The target is a VOC domain-containing protein, a member of the vicinal oxygen chelate family. Its site combines residues from β-strands and loops with both ends of the chain, and the binder is a nanobody, numbered sequentially rather than by an antibody scheme. All structures and binding effects here are computed estimates that only experiments could confirm.

Target sequence: MTAPAYNTMAWFQVGTDDPDAARRFYGRLFGWSFAADPGGDGRYDLVSYPGAELPSGGVFDTGGREPGHAIFCVVVEDVAAICAETELAGGQVVVPPTTRPSGLVFADLRDPAGNLFGVFSPPPAP

Starting nanobody: EVQLVESGGGLVQAGGSLRLSCVASGIISVLDLMAWYRQPPGNERDWVATIFRRTLFYADSVKGRFTVSRDNAKNTLYLQMNSLEPEDTATYYCWDEKNEIWGQGTLVTVSS

Predicted structure:
């Protein structure tokens, strides 16, 4: 695995105030497995597809503090460029490009129908 | 209070393989970004590879030869290094973004 498959979904999150029910539902339908994130505070379960080595998404316990959601994150080459294109295409930038200490950049966007999703790009190559 | 300890370095001939481990003493979330860096003798620390959730990024100089993996149950990050070259000689460090913490490093020496 040398480079990400840019412009593909690289993570998803299901937010819910009833994570037990979500785990039972998705486990029954798709055979997904769940394990608590070791660094979580009991509020995040990692989701693995059958046979997969790495988790692909998570179930987040909203604790009733925000609406339930099912969102995805896309890995892209240039978050700032995607944000500019989002504005032109009728979407909205909700959280602007934010650079983390690693150099990873992320943003949160809405499509024209108002659906929230995320984007991120890798740290710059040296 | 989180500490990172690298191991698995040593002397290896060119073309050989090594597997480095980075064990965290505290709890590390899969949601957090972790990375491998290396510092060749007398040079600055260079980025090698990053793991973020299920996405992996590699420096061009190591693509196809190095592989990052993670064992969440053991709180351990791995770097599998194949087809080693003398230019890979360096002290290798793991790094945890959330806490901005480095390990102490493990020396890899690749002889020709």

Each variant is compared with its parent, the best design so far. All substitutions are in the binder.

## Variant 1: CDR1 and CDR2

With Leu33Tyr, Arg53Ile and Arg54Trp, the nanobody is predicted to bind much more weakly. In the parent, Leu33 rests on target Ser102 and Leu104, Arg53 lies against target Trp11, and Arg54 hydrogen-bonds to the target backbone at Met9 and Ala10. Tryptophan is unlikely to reproduce those bonds, but no reliable complex emerges to show which change matters.

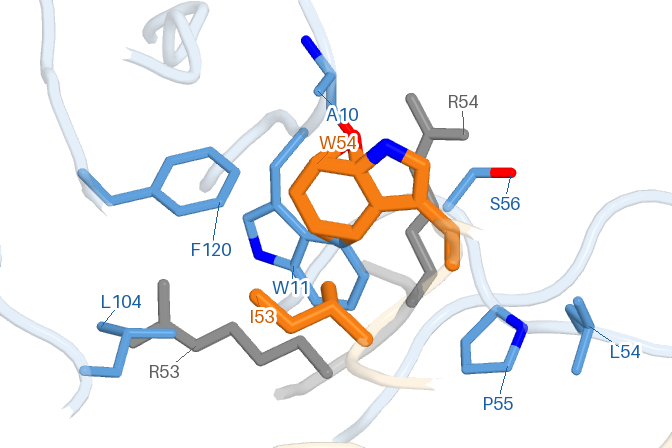
Arg54Trp and Arg53Ile near target Ala10, Trp11 and Pro55, with old side chains gray, new ones orange and target residues blue. Throughout, dashed lines are the polar contacts of just the one model drawn; the description keeps to bonds found in a majority of the models.

## Variant 2: CDR2

Thr55Ser and Phe57Tyr make a far poorer predicted binder. The parent's Thr55 touches target Pro4 and Phe120, while Phe57 lies among target Pro4, Pro122 and Pro123. Removing a methyl and adding a hydroxyl may both suit this nonpolar patch poorly, although the variant's placement is too uncertain to tell.

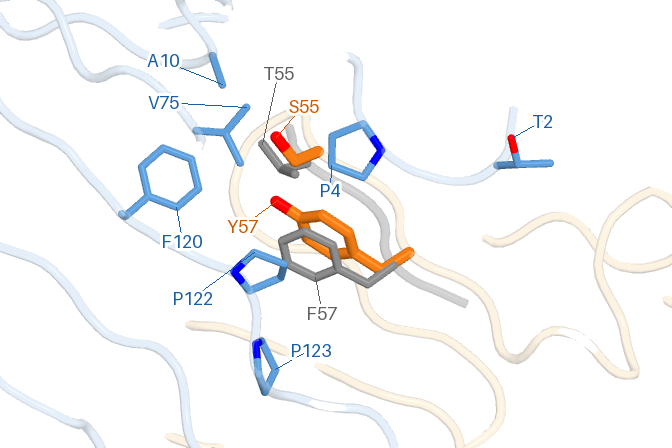
Phe57Tyr and Thr55Ser near target Pro4, Phe120 and Pro122.

## Variant 3: CDR2

Arg54Tyr with Leu56Phe raises computed binding. Tyr54 gives up arginine's backbone hydrogen bonds and sets its ring against target Trp11, Leu54 and Pro55. Phe56 also reaches target Leu54, whereas the old leucine only grazed target Pro4. Nonpolar packing plausibly outweighs the lost bonds, and this variant becomes the parent.

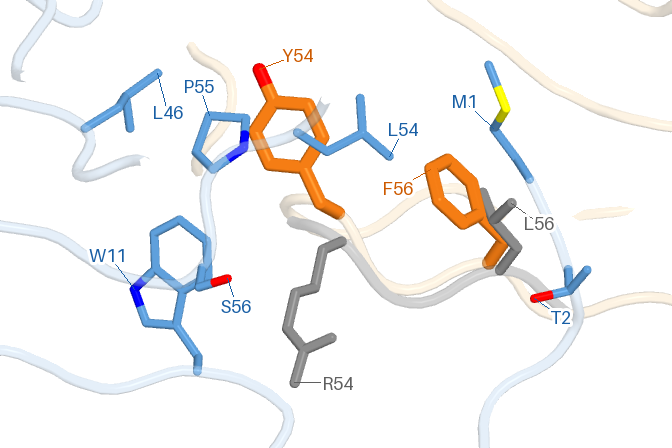
Arg54Tyr and Leu56Phe near target Trp11, Leu54 and Pro55.

## Variant 4: CDR2 and CDR3

Combining Phe57Trp, Glu97Lys and Glu100Lys is predicted to be strongly deleterious. The parent's Phe57 sits in nonpolar surroundings, its Glu100 touches target Pro101, and its Glu97 forms a salt bridge with target Arg100 and hydrogen bonds with target Ser102. Lysines would bring like charges toward that arginine. This is a plausible cause, but there is no dependable model to check it against.

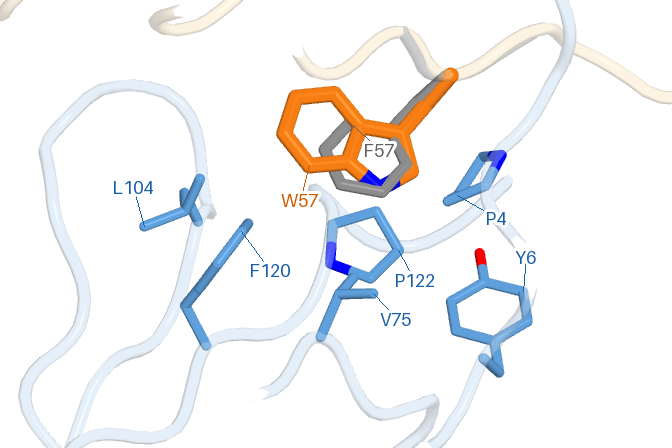
Phe57Trp laid onto the parent's pose, near target Pro4, Tyr6 and Pro122.

## Variant 5: CDR2 and CDR3

Computed binding falls sharply with Phe56Val and Trp95Val. Phe56 had covered target Leu54, and Trp95 target Pro101 and Ser102. Two small valines may leave these surfaces exposed, though the variant finds no convincing binding position.

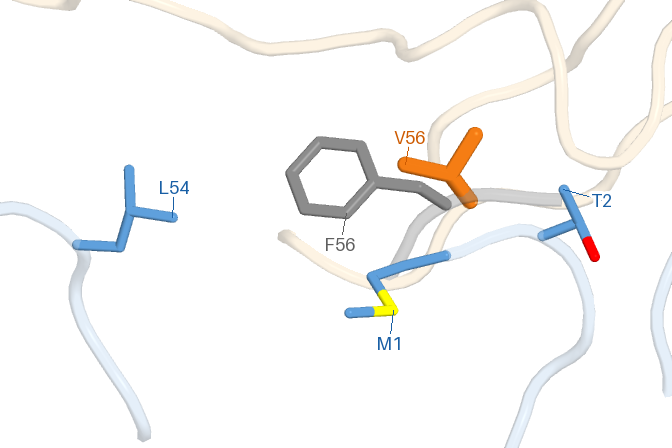
Phe56Val near target Met1, Thr2 and Leu54.

## Variant 6: CDR1 and CDR2

The variant carrying Ile27Thr, Leu31Met and Phe57Lys is a much poorer predicted binder. In the parent, Ile27 meets target Pro38, Leu31 meets target Tyr44, and Phe57 nestles among target Pro4, Val75, Phe120 and Pro122. Burying a lysine there would probably be costly, but the complex cannot be modelled reliably.

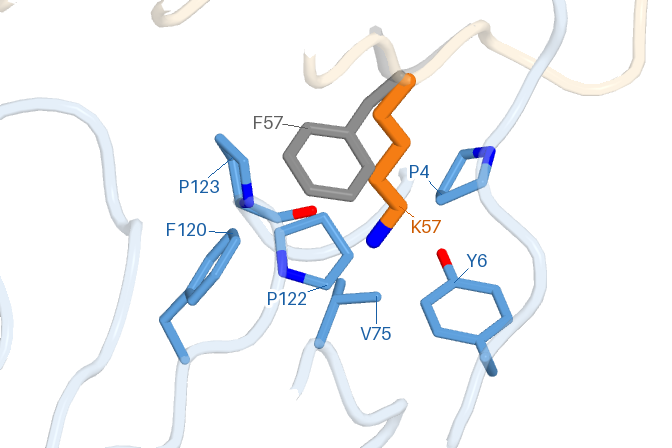
Phe57Lys laid onto the parent's pose, near target Val75, Phe120 and Pro122.

## Variant 7: CDR1 and CDR2

Leu31Glu, Thr50Trp and Phe56Pro yield a nanobody predicted to bind more tightly. Glu31 trades leucine's contact with target Tyr44 for a hydrogen bond from its own backbone to target Arg100. Trp50 lies against target Pro123, which threonine hardly reached. Pro56 leaves target Leu54 for the target's Met1, Thr2 and Ala3. Engaging both chain ends more fully may explain the gain, and all three substitutions are carried forward.

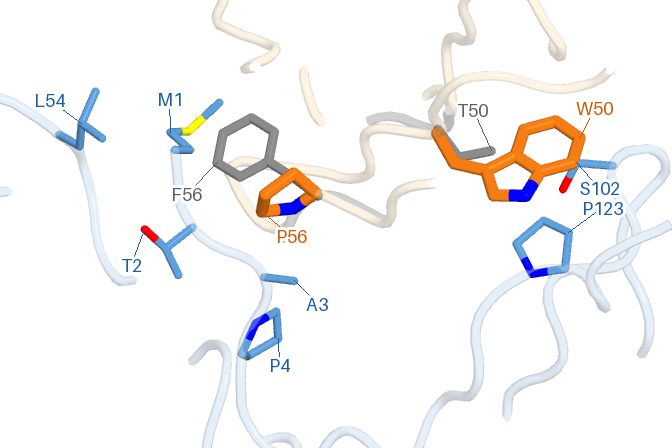
Phe56Pro and Thr50Trp near target Met1, Thr2, Ala3 and Pro123.

## Variant 8: CDR1 and CDR2

After Ser29Tyr and Thr55Phe, computed binding drops steeply. Tyr29 still touches target Gly39 but lacks serine's hydrogen bond to target Asp37. Phe55 keeps target Pro4 and adds Ala10, Trp11 and Phe120, while binder Phe57 loses target Val75. The missing bond or crowding by the new ring could outweigh the added packing.

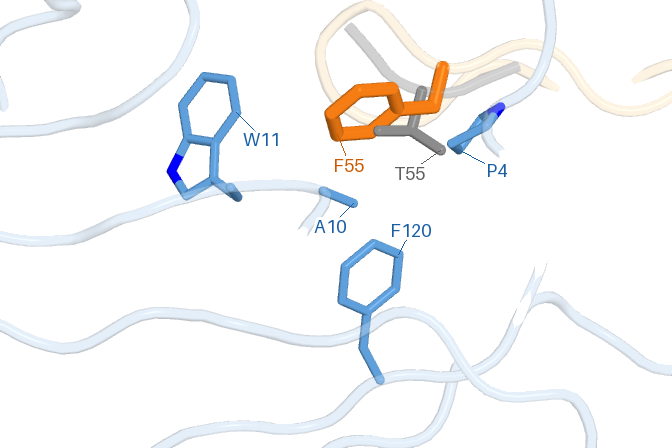
Thr55Phe near target Pro4, Ala10, Trp11 and Phe120.

## Variant 9: CDR1

Ser29Arg with Asp32Ile is predicted to bind more weakly. Despite its positive charge, Arg29 makes no salt bridge to target Asp37, and serine's hydrogen bond is gone. Ile32, like the aspartate before it, only brushes target Arg100, but it removes a complementary charge. Either loss could contribute.

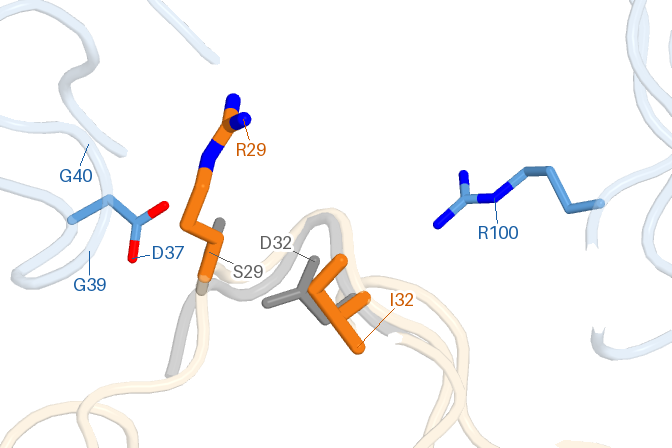
Ser29Arg and Asp32Ile near target Asp37, Gly39 and Arg100.

## Variant 10: CDR1 and CDR3

Pairing Ser29Arg with Glu97Ser is predicted to be highly deleterious. No trustworthy complex is obtained. Besides giving up Ser29's bond to target Asp37, the variant has an uncharged residue at 97 that cannot form the salt bridge to target Arg100. Polar anchors in two loops are probably lost together.

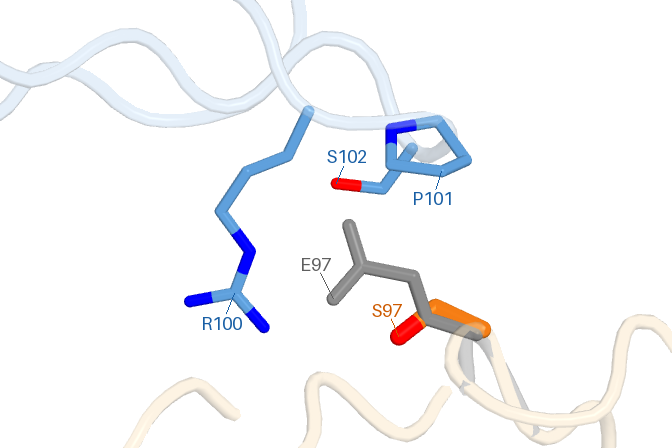
Glu97Ser laid onto the parent's pose, near target Arg100, Pro101 and Ser102.

## Variant 11: CDR1 and CDR3

Ser29Asn, Asp32Asn and Glu97Tyr give a far poorer predicted binder. Asparagine might replace Ser29's bond to target Asp37, but the other changes neutralize two acids near target Arg100, including its salt-bridge partner. With the pose unresolved, lost charge pairing remains an inference.

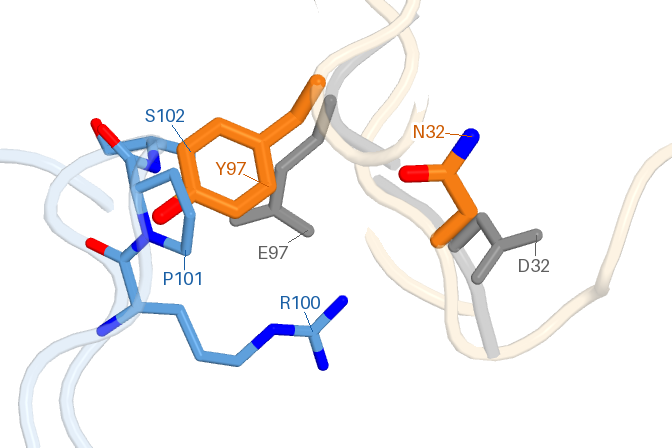
Glu97Tyr and Asp32Asn laid onto the parent's pose, near target Arg100 and Ser102.

## Variant 12: CDR1 and CDR2

Asp32Trp and Ile51Trp lower computed binding greatly. Trp32 leans on target Arg100 more than aspartate did, though without its charge. Trp51 makes no stable target contact, whereas isoleucine touched target Met1, and binder Thr67 and Val68 lose that methionine too. The added bulk may dislodge the target's N-terminus.

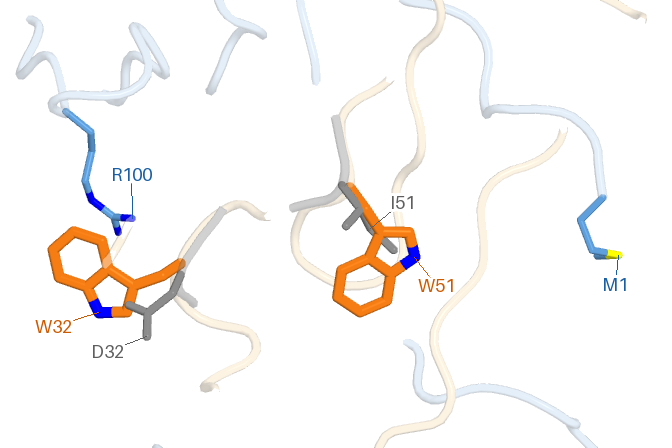
Asp32Trp and Ile51Trp near target Arg100 and Met1.

## Variant 13: CDR2 and CDR3

Phe52Tyr, Phe57Val and Glu97Asp together are predicted to be deleterious. Tyr52 retains phenylalanine's contacts with target Leu104 and Phe120, but Val57 no longer reaches target Val75. Asp97 keeps the salt bridge to target Arg100 and a hydrogen bond to Ser102, yet loses the bond to that serine's backbone and the contact with Pro101. Side-chain reach may therefore matter as well as charge.

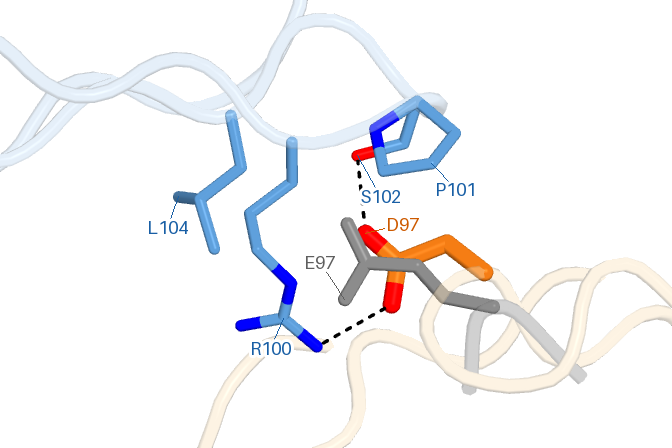
Glu97Asp near target Arg100, Pro101 and Ser102.

## Variant 14: CDR2

Thr55Leu and Phe57Trp produce a better predicted binder. Where threonine touched only target Pro4, Leu55 also reaches Ala10 and Phe120, perhaps fitting more easily than the rigid phenylalanine of variant 8. Trp57 loses target Val75 but keeps Pro4 and Pro122, and it gains a hydrogen bond to target Tyr6. Elsewhere, binder Asp32 now forms a salt bridge with target Arg100.

This is the new parent. Since it shares Phe57Trp with variant 4, the lysines look the likelier problem there.

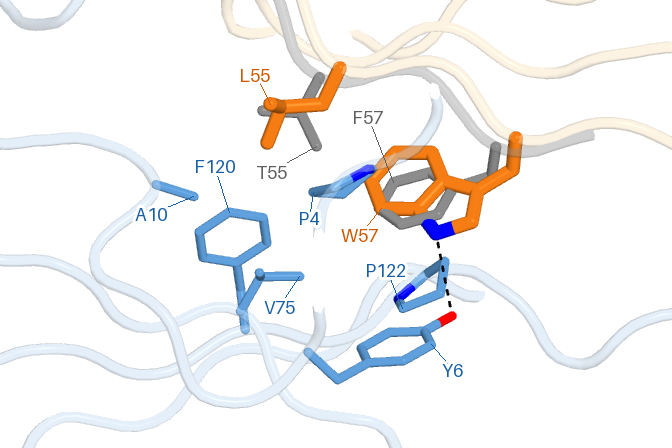
Phe57Trp and Thr55Leu near target Pro4, Tyr6, Ala10 and Phe120.

## Variant 15: CDR1

With Ile28Trp and Glu31Trp, predicted binding is much weaker. Trp28 preserves the backbone hydrogen bond to target Gly39. Trp31 still touches target Tyr44 but lacks the hydrogen bond that glutamate makes to it in this parent. Binder Ser29 and Asp32 also lose their links to target Asp37 and Arg100, suggesting that the large rings disturb the loop's polar network.

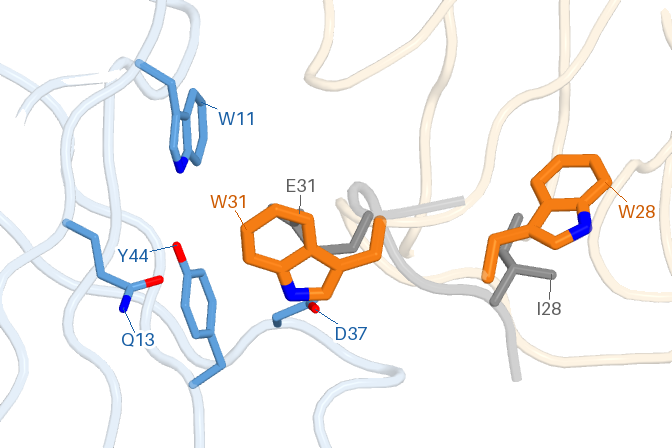
Glu31Trp and Ile28Trp near target Trp11, Asp37 and Tyr44.

## Variant 16: CDR2

Trp50Phe plus Pro56Leu sends computed binding far down. The parent's Trp50 spans target Pro122, Pro123, Pro124 and Pro126, whereas Phe50 reaches only Pro123. Leu56 keeps target Met1 and gains a backbone hydrogen bond to Thr2, but loses proline's packing against Thr2 and Ala3. The hold on both chain ends appears to loosen.

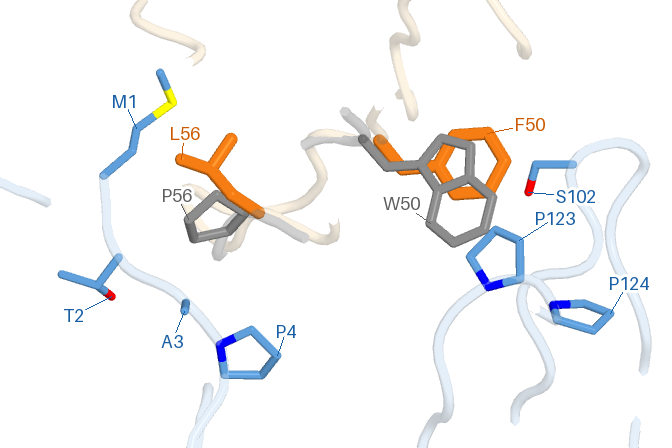
Pro56Leu and Trp50Phe near target Thr2, Ala3, Pro123 and Pro124.

## Variant 17: CDR1 and CDR2

Val30Leu and Phe52Val are predicted to be severely deleterious. The parent's Val30 touches target Leu46 and bonds through its backbone to target Asp37, while Phe52 covers target Leu104, Phe106 and Phe120. Valine at 52 could leave a hollow over these strands, but no credible pose separates the two effects.

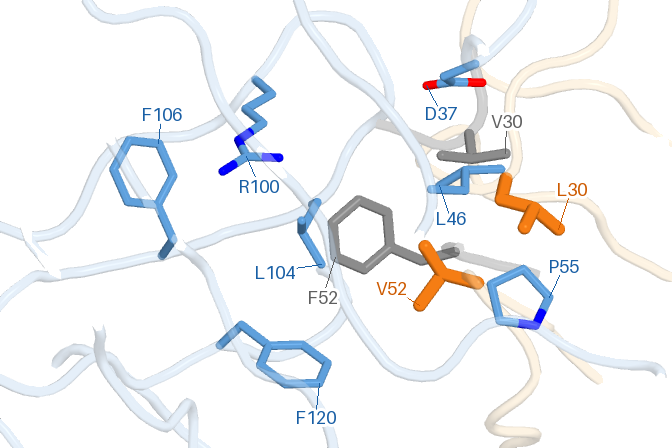
Val30Leu and Phe52Val near target Leu46, Leu104, Phe106 and Phe120.

## The best design and what the target favors

Variant 14 is the overall best, predicted to bind much more tightly than the starting nanobody, with a confidently modelled interface. It carries Leu31Glu, Thr50Trp, Arg54Tyr, Thr55Leu, Leu56Pro and Phe57Trp.

Final nanobody: EVQLVESGGGLVQAGGSLRLSCVASGIISVEDLMAWYRQPPGNERDWVAWIFRYLPWYADSVKGRFTVSRDNAKNTLYLQMNSLEPEDTATYYCWDEKNEIWGQGTLVTVSS

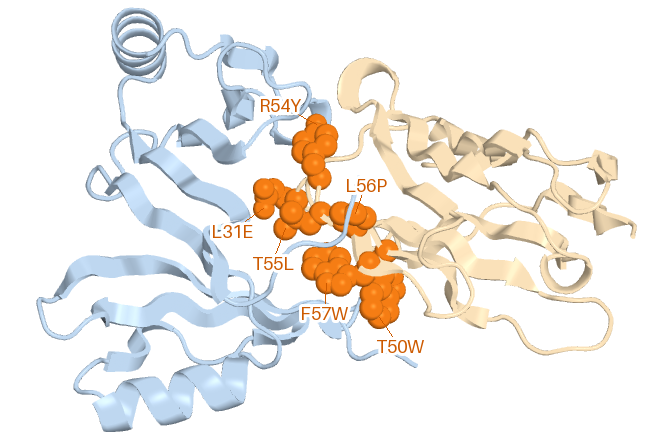
The final complex, with the target pale blue, the binder pale orange and side chains that differ from the start as orange spheres.

Because substitutions came in groups, individual preferences are inferred. In CDR2, the predictions favor well-fitted nonpolar surfaces: Trp50 along the target's C-terminal prolines, Phe52 over its hydrophobic strands, and Tyr54 against its Trp11, Leu54 and Pro55. Toward the target's N-terminus, they favor a medium aliphatic residue at binder position 55, proline at 56, and at 57 a tryptophan that can bond to target Tyr6.

In CDR1 and CDR3, they favor matched polar groups: a small Ser29 for target Asp37, Glu31 for target Tyr44, and acidic Asp32 and Glu97 for target Arg100, with Glu97 long enough to reach the backbone of target Ser102. They disfavor removing or reversing those charges, shrinking the aromatic contacts at binder positions 50, 52, 57 and 95, and forcing large rings into CDR1 or position 51.